Q: The target is a phage protein from Staphylococcus: MDKIDVKAIFKESFESINEDDVLLNGISEDVASNFDRNLTDTELEIVKYVVQNDYFNQVLLLEFAENLVEKVLDVSKNE

The starting binder is a nanobody, numbered sequentially along its chain: EVQLVESGGGVVQPGGSLRLSCVASRITVSLRWMAWYRQTPGNQRDWLATINIGGYTYYADSVKGRFTVSRDNAKNTVYLQMNSLRPEDTALYYCRDFPKNYWGQGTLVTVSS

Predicted complex (target, then binder):
Amino acid sequence: MDKIDVKAIFKESFESINEDDVLLNGISEDVASNFDRNLTDTELEIVKYVVQNDYFNQVLLLEFAENLVEKVLDVSKNE
Amino acid sequence: EVQLVESGGGVVQPGGSLRLSCVASRITVSLRWMAWYRQTPGNQRDWLATINIGGYTYYADSVKGRFTVSRDNAKNTVYLQMNSLRPEDTALYYCRDFPKNYWGQGTLVTVSS
Repeated sequence: MDKIDVKAIFKESFESINEDDVLLNGISEDVASNFDRNLTDTELEIVKYVVQNDYFNQVLLLEFAENLVEKVLDVSKNE
Repeated sequence: EVQLVESGGGVVQPGGSLRLSCVASRITVSLRWMAWYRQTPGNQRDWLATINIGGYTYYADSVKGRFTVSRDNAKNTVYLQMNSLRPEDTALYYCRDFPKNYWGQGTLVTVSS
């Protein structure tokens, strides 16, 4: 138990994130419906991109933080 | 382990209202994307509503304007306020945590006269 490998924890967290296309597409349609006009195809793709990145970045941060704290606690127990 | 426990289901007449609760353990609901789904027999679960970490809410077209998702951080609970209920809203209702794929056991809502 020499040290906590932060980069490895980040990579594992990144790879463990689950997505749900039905949820993300539904959210994107709801966001698009708030505009006073129909969005173009390009504007709709931008909305989907923003929604996906908002989801991904929020959940990645928390998944990484939880995995890091869990690893720190495991090391503390074994000392 | 994470547990999500839904409650508040029951029998209600068309046009009525119900409020569902989802009490969570071992996660903090305000630090998660929390969602409500429903399922009728023989069908896959349909997404209904989501509340994200920032408190922004999103709704499926079928429930927009009738259902409201909210949370109470002190009780670690997510709610679904369902108004103007219709017979087609009869289903088993689930809450779900993201990014982990945790589900509750569901609470049954029956809308019939």

A: Structures and binding changes alike are computed predictions, not laboratory measurements.

Q: The binder's W33, in CDR1, lies against the target's I27, D54, Y55, Q58 and V59, hydrogen-bonding to Q58. Its F98, in CDR3, meets target D20, L23 and Y55. Suppose W33Y and F98L were present. Would predicted binding be poorer?

A: No, better, and this design becomes the current lead. Y33 keeps target Y55 and V59, while L98 keeps L23 and Y55 and adds a backbone hydrogen bond to N18. Smaller side chains may fit this largely hydrophobic patch more comfortably, though neither swap can be credited alone.

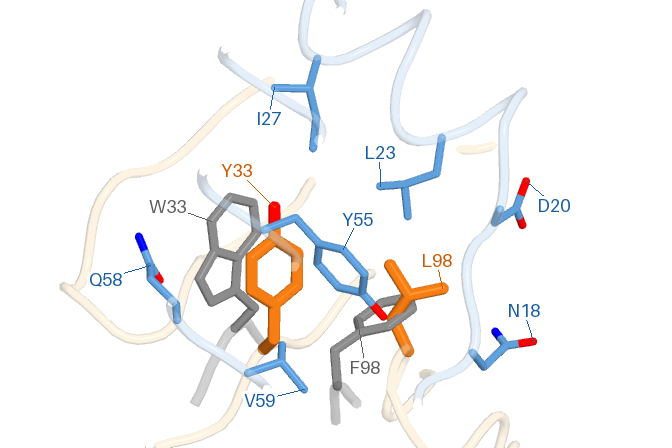
W33Y and F98L near target N18, L23, Y55 and V59, with old side chains gray, new ones orange and target residues blue. The close-ups each come from a single predicted structure, whose polar contacts are dashed; the text goes by what most predictions agree on, which may be fewer bonds.

Q: Binder I53, in CDR2, touches target Q58 and L62, its backbone hydrogen-bonding to Q58. P99, in CDR3, rests on target Y55 and V59 and shares a backbone hydrogen bond with N18. How does I53V with P99S fare against the current lead?

A: Far worse in the prediction, with no reliable placement on the target. Both swaps remove hydrophobic surface, and serine may loosen a loop that proline holds rigid.

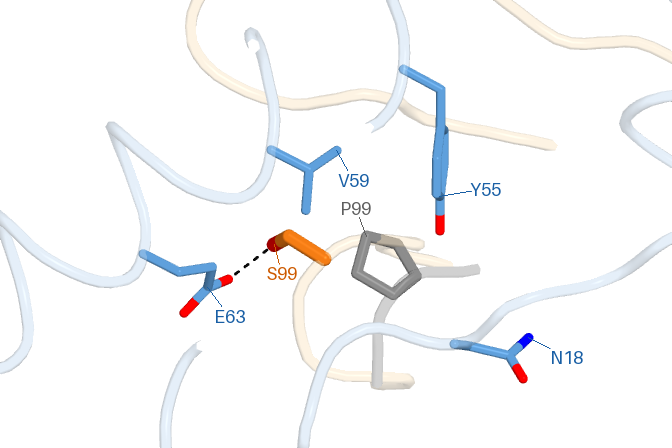
P99S with target N18, Y55 and V59.

Q: Binder T57, in CDR2, only grazes target D30. Does T57D, together with P99S at the Y55 and V59 contact, enhance predicted affinity?

A: No, it is greatly diminished, and the docking is uncertain. The repeated P99S casts suspicion on losing proline, but D57 could also repel target D30.

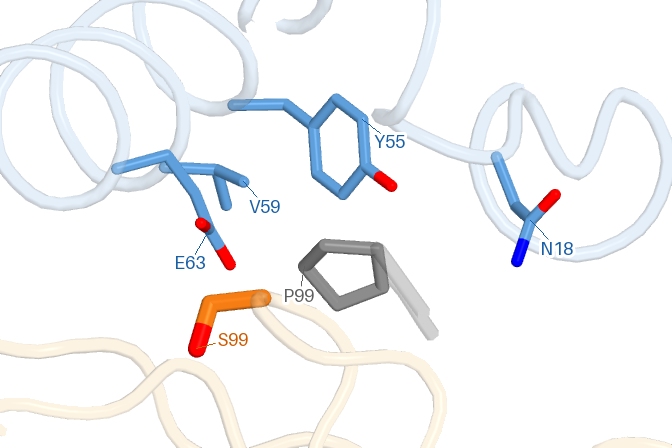
P99S beside target N18, Y55, V59 and E63.

Q: Binder Y33 contacts target Y55 and V59, and Y59, in CDR2, hydrogen-bonds through its backbone to target D30. Are Y33G and Y59L likely to harm binding?

A: Yes, severely, by the prediction. No dependable complex emerges. Glycine removes the whole side chain, plausibly leaving a hollow against the target's helix.

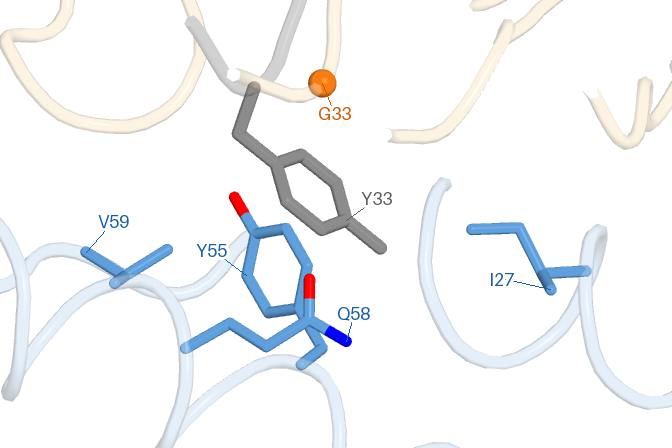
Y33G with target Y55, Q58 and V59.

Q: Binder K100, in CDR3, forms a salt bridge with target E63. Suppose K100R were present, with Y33F facing target Y55 and V59. Would predicted binding be poorer?

A: Yes, much poorer, without a trustworthy binding mode. Both swaps are conservative, so the tyrosine hydroxyl or lysine's shape may matter, but the contacts don't settle it.

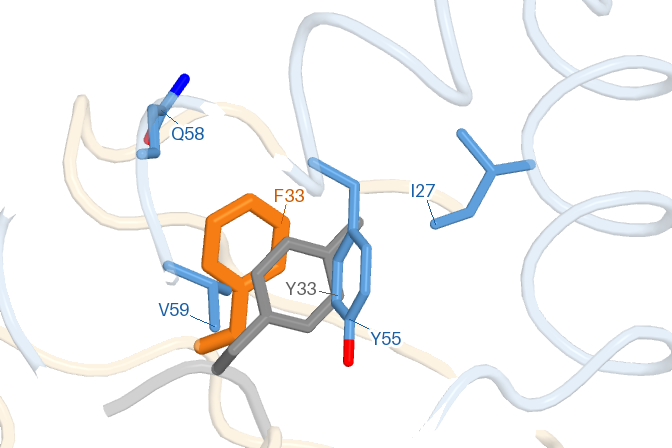
Y33F with target I27, Y55 and V59.

Q: How does Y59P with P99R fare, changing the binder's backbone link to target D30 and its contact with N18, Y55 and V59?

A: It is predicted to fare far worse, and its position is unresolved. Proline has no backbone NH to donate and may distort the strand, while arginine brings bulk and charge to a nonpolar contact.

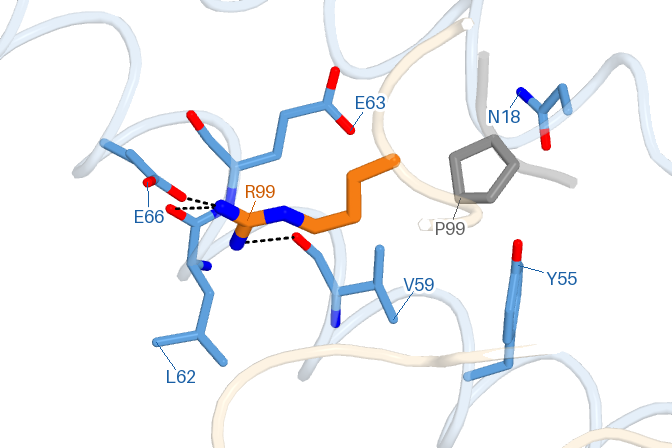
P99R with target Y55, V59, E63 and E66.

Q: Binder L31, in CDR1, brushes target L62, and Y59 has its backbone bond to target D30. Do L31I and Y59T enhance predicted affinity?

A: No, it is diminished. I31 settles against L62 and T59 keeps the bond, but binder L98 and N101 lose their contacts with target N18. The tyrosine side chain may support the binder in a way its backbone bond doesn't reveal.

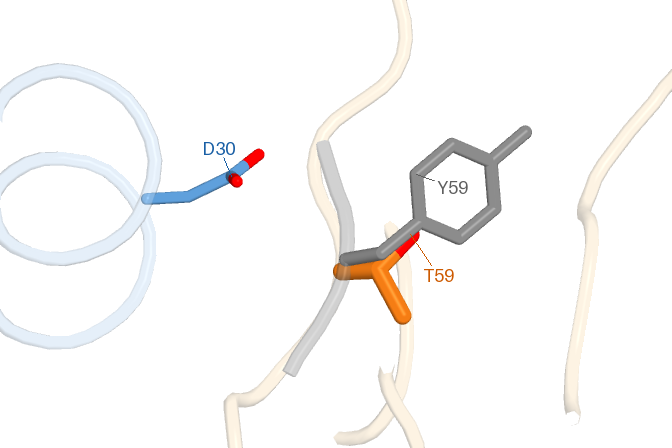
Y59T with target D30.

Q: Binder T50, in CDR2, contacts target I27, and Y33 covers target Y55 and V59. Are Y33L and T50L likely to be harmful?

A: Yes, predicted binding is weaker. L50 still meets I27, but L33 touches Q58 instead of Y55 and V59, and CDR3's backbone bonds to target N18 disappear. Leucine may be a poor substitute for the flat ring.

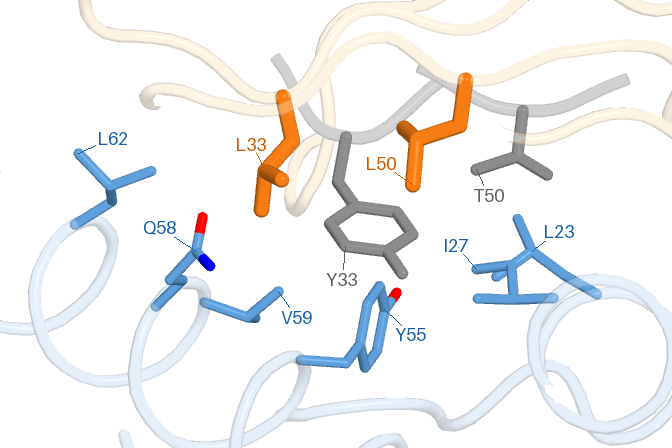
Y33L and T50L with target I27, Y55, Q58 and V59.

Q: Binder N52, in CDR2, is in slight contact with target D54 and Q58, and N101, in CDR3, lies against target N18. Suppose N52V and N101F were present. Would predicted binding be poorer?

A: Yes, poorer. V52 makes no lasting contact, and although F101 stays on N18, binder L98 loses its bond there. Valine's inability to hydrogen-bond may suit those polar neighbors badly.

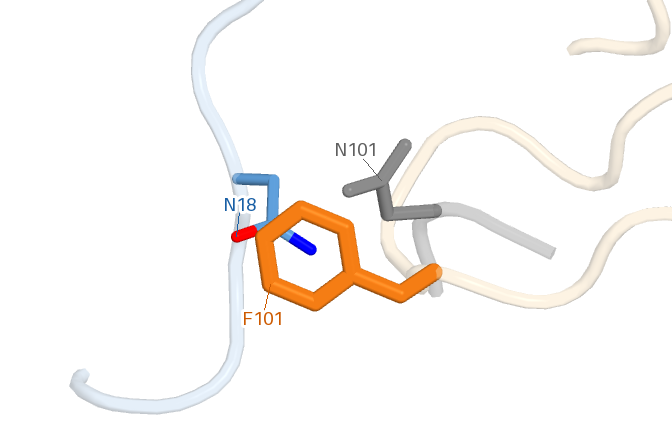
N101F with target N18.

Q: Binder L98 touches target L23 and Y55, with a backbone bond to N18. How does L98D fare alongside Y33F, the ring against target Y55 and V59?

A: Far worse, as modelled, with no convincing complex. Aspartate puts a charge in a hydrophobic patch near target D20, which is probably costly, though Y33F may contribute.

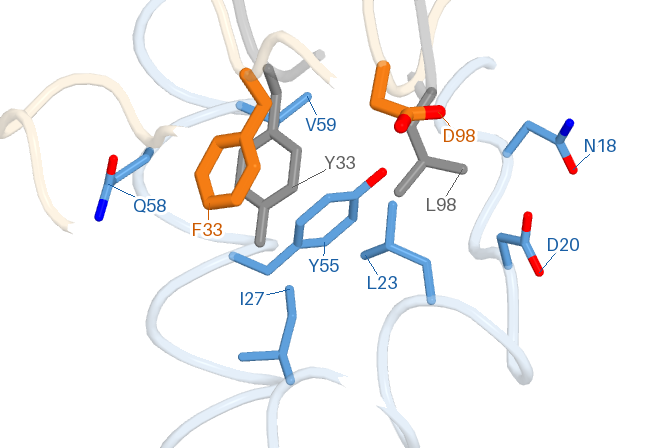
Y33F and L98D with target D20, L23, Y55 and V59.

Q: Binder A35, in CDR1, just reaches target L23, while Y58, in CDR2, lies across target I27 and V31. Do A35V and Y58L enhance predicted affinity?

A: No, it falls sharply, and the binder cannot be placed with confidence. Valine may crowd a tight spot, and leucine offers less surface than tyrosine.

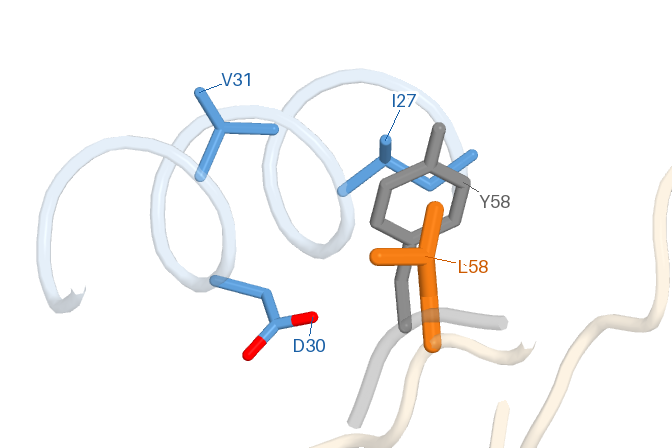
Y58L with target I27, D30 and V31.

Q: Are N52D and N101L likely to be harmful, given the binder asparagines' light touch on target D54 and Q58 and contact with N18, respectively?

A: No, they are predicted to be beneficial, and both join the current lead. D52 hydrogen-bonds to target Q58, and L101 stays against N18. Binder Y33 gains target Q58 and P99 gains I17 and E63, although the backbone bonds to N18 go. The new bond and packing may outweigh the like charges of binder D52 and target D54.

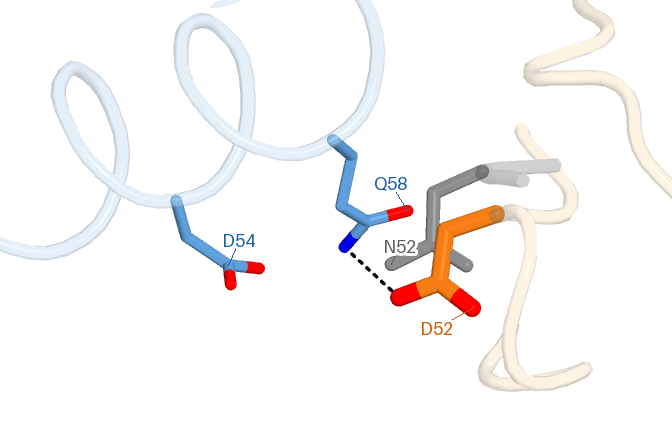
N52D with target D54 and Q58.

Q: Binder D52 now bonds to target Q58, and P99 nestles against target I17, V59 and E63. Suppose D52G and P99W were present. Would predicted binding be poorer?

A: Yes, far poorer, with no clear docking arrangement. Glycine gives up the side chain that reaches Q58, and tryptophan is probably too large for proline's niche.

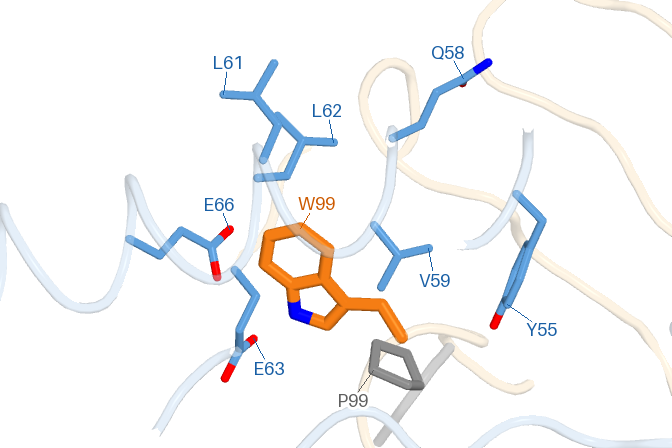
P99W with target Y55, V59, L62 and E63.

Q: How does L31I with P99I fare, replacing the binder residues that skim target L62 and contact I17, V59 and E63?

A: It is predicted to fare worse. I31 still only skims L62, while I99 keeps V59 and E63 but trades I17 for L62. Hydrophobic contact apparently cannot replace proline's shape or stiffness.

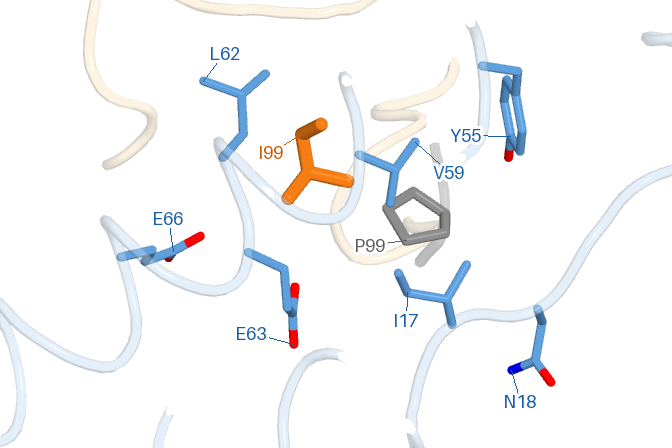
P99I with target I17, V59, L62 and E63.

Q: Binder I53 contacts target Q58 and L62, and K100 pairs with target E63. Do I53N and K100S enhance predicted affinity?

A: No, it is greatly diminished, and no credible complex forms. Serine cannot make the salt bridge, and asparagine lacks a methyl group to set against L62. Either could be responsible.

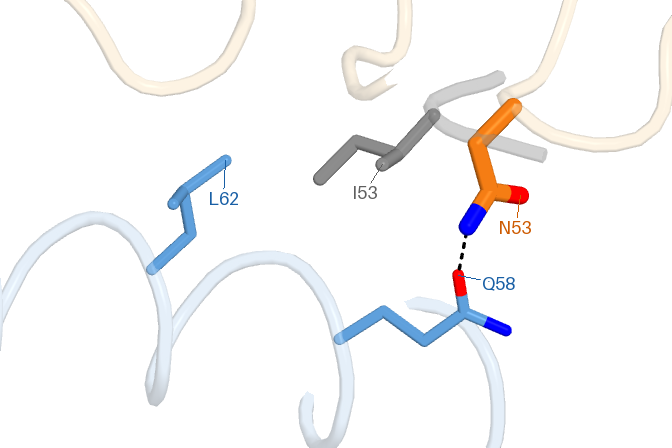
I53N with target Q58 and L62.

Q: Are A35L and Y59H likely to be harmful, at the binder's faint contact with target L23 and its backbone bond to D30?

A: Yes, predicted binding is far weaker. L35 reaches L23 and H59 keeps the bond, but binder T50 shifts from target I27 to L23, and D52 loses its hydrogen bond to target Q58. Added bulk at 35 may push the interface out of register.

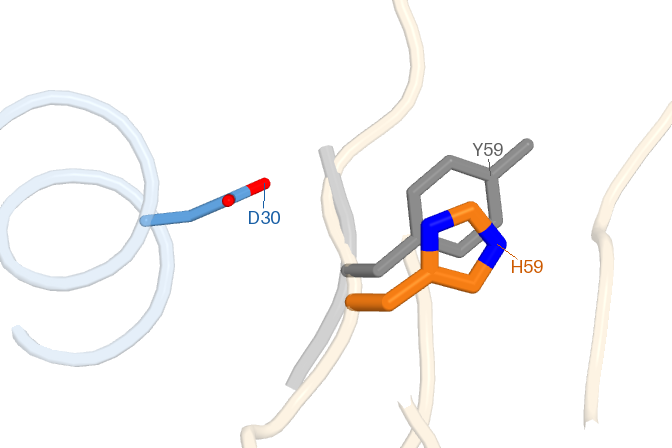
Y59H with target D30.

Q: Suppose D52T and P99L were present, replacing the binder's hydrogen-bond partner for target Q58 and its ring against I17, V59 and E63. Would predicted binding be poorer?

A: Yes, much poorer, and the placement is unreliable. Threonine may not reach Q58 as aspartate does, and leucine again removes proline's constraint on the loop.

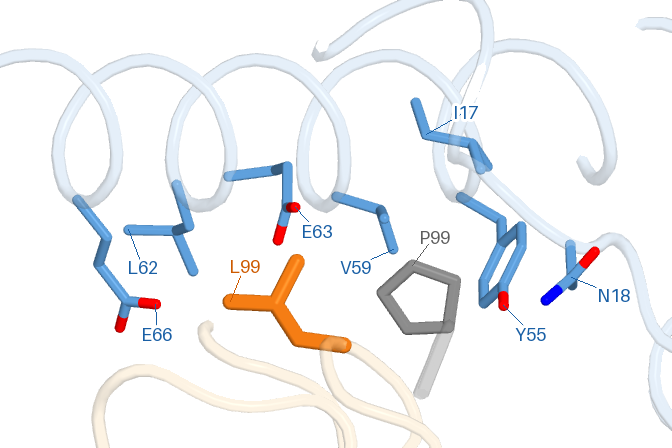
P99L with target I17, V59 and E63.

Q: Binder L31 grazes target L62, and I53 touches both L62 and Q58, with a backbone bond to Q58. How does L31I with I53T fare?

A: It is predicted to fare better and becomes the current lead. I31 rests on L62, and T53 keeps its contacts while adding a hydrogen bond to Q58. Binder V29 also gains target A65 and E66, and W47 gains V22. Threonine plausibly offers a hydroxyl to Q58 and a methyl to L62. L31I also appears in weaker designs, so its own contribution is unclear.

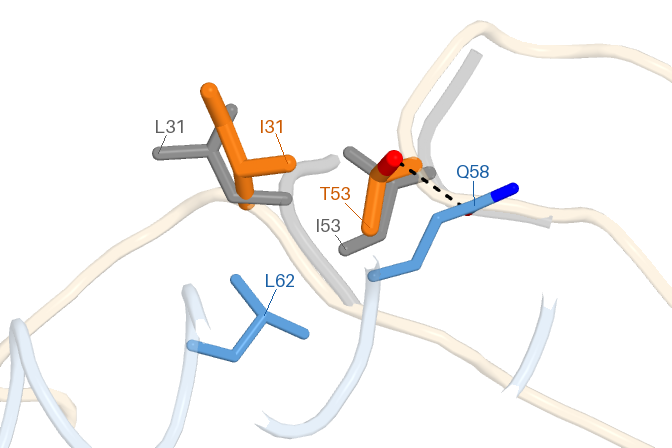
I53T and L31I with target Q58 and L62.

Q: Which design is best overall?

A: That one, carrying L31I, W33Y, N52D, I53T, F98L and N101L. It has a confidently modelled interface and is predicted to bind far better than the start.

Its sequence is: EVQLVESGGGVVQPGGSLRLSCVASRITVSIRYMAWYRQTPGNQRDWLATIDTGGYTYYADSVKGRFTVSRDNAKNTVYLQMNSLRPEDTALYYCRDLPKLYWGQGTLVTVSS

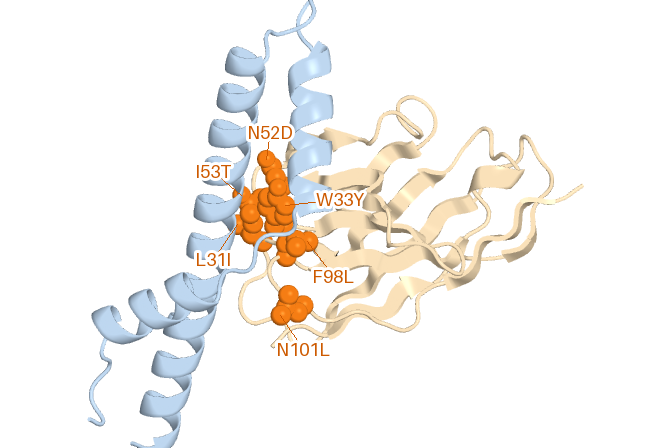
The final complex, with the target pale blue, the binder pale orange and side chains changed from the start as orange spheres.

Q: What does this target want from a binder?

A: The predictions favor well-fitted hydrophobic cover for its helices. Binder W47, T50 and Y58 meet target I27, Y33 and L98 meet Y55, and I31 meets L62. Proline at 99 suits target I17, V59 and E63, while leucine at 101 lies against N18.

They also favor hydrogen-bonding side chains at binder 52 and 53 for target Q58, and positive charges for the acidic residues. Binder R32 pairs with target E66, K64 with D30, R96 with D20, and K100 with E63 and E66, though only K100 among these is varied.

They disfavor replacing binder P99, Y33, Y59 or K100, enlarging A35, shrinking Y58 or putting a charge at 98. Because every swap comes in a pair, these cautions are inferences, best supported at 99, 33 and 59, where several different replacements all accompany weaker predicted binding.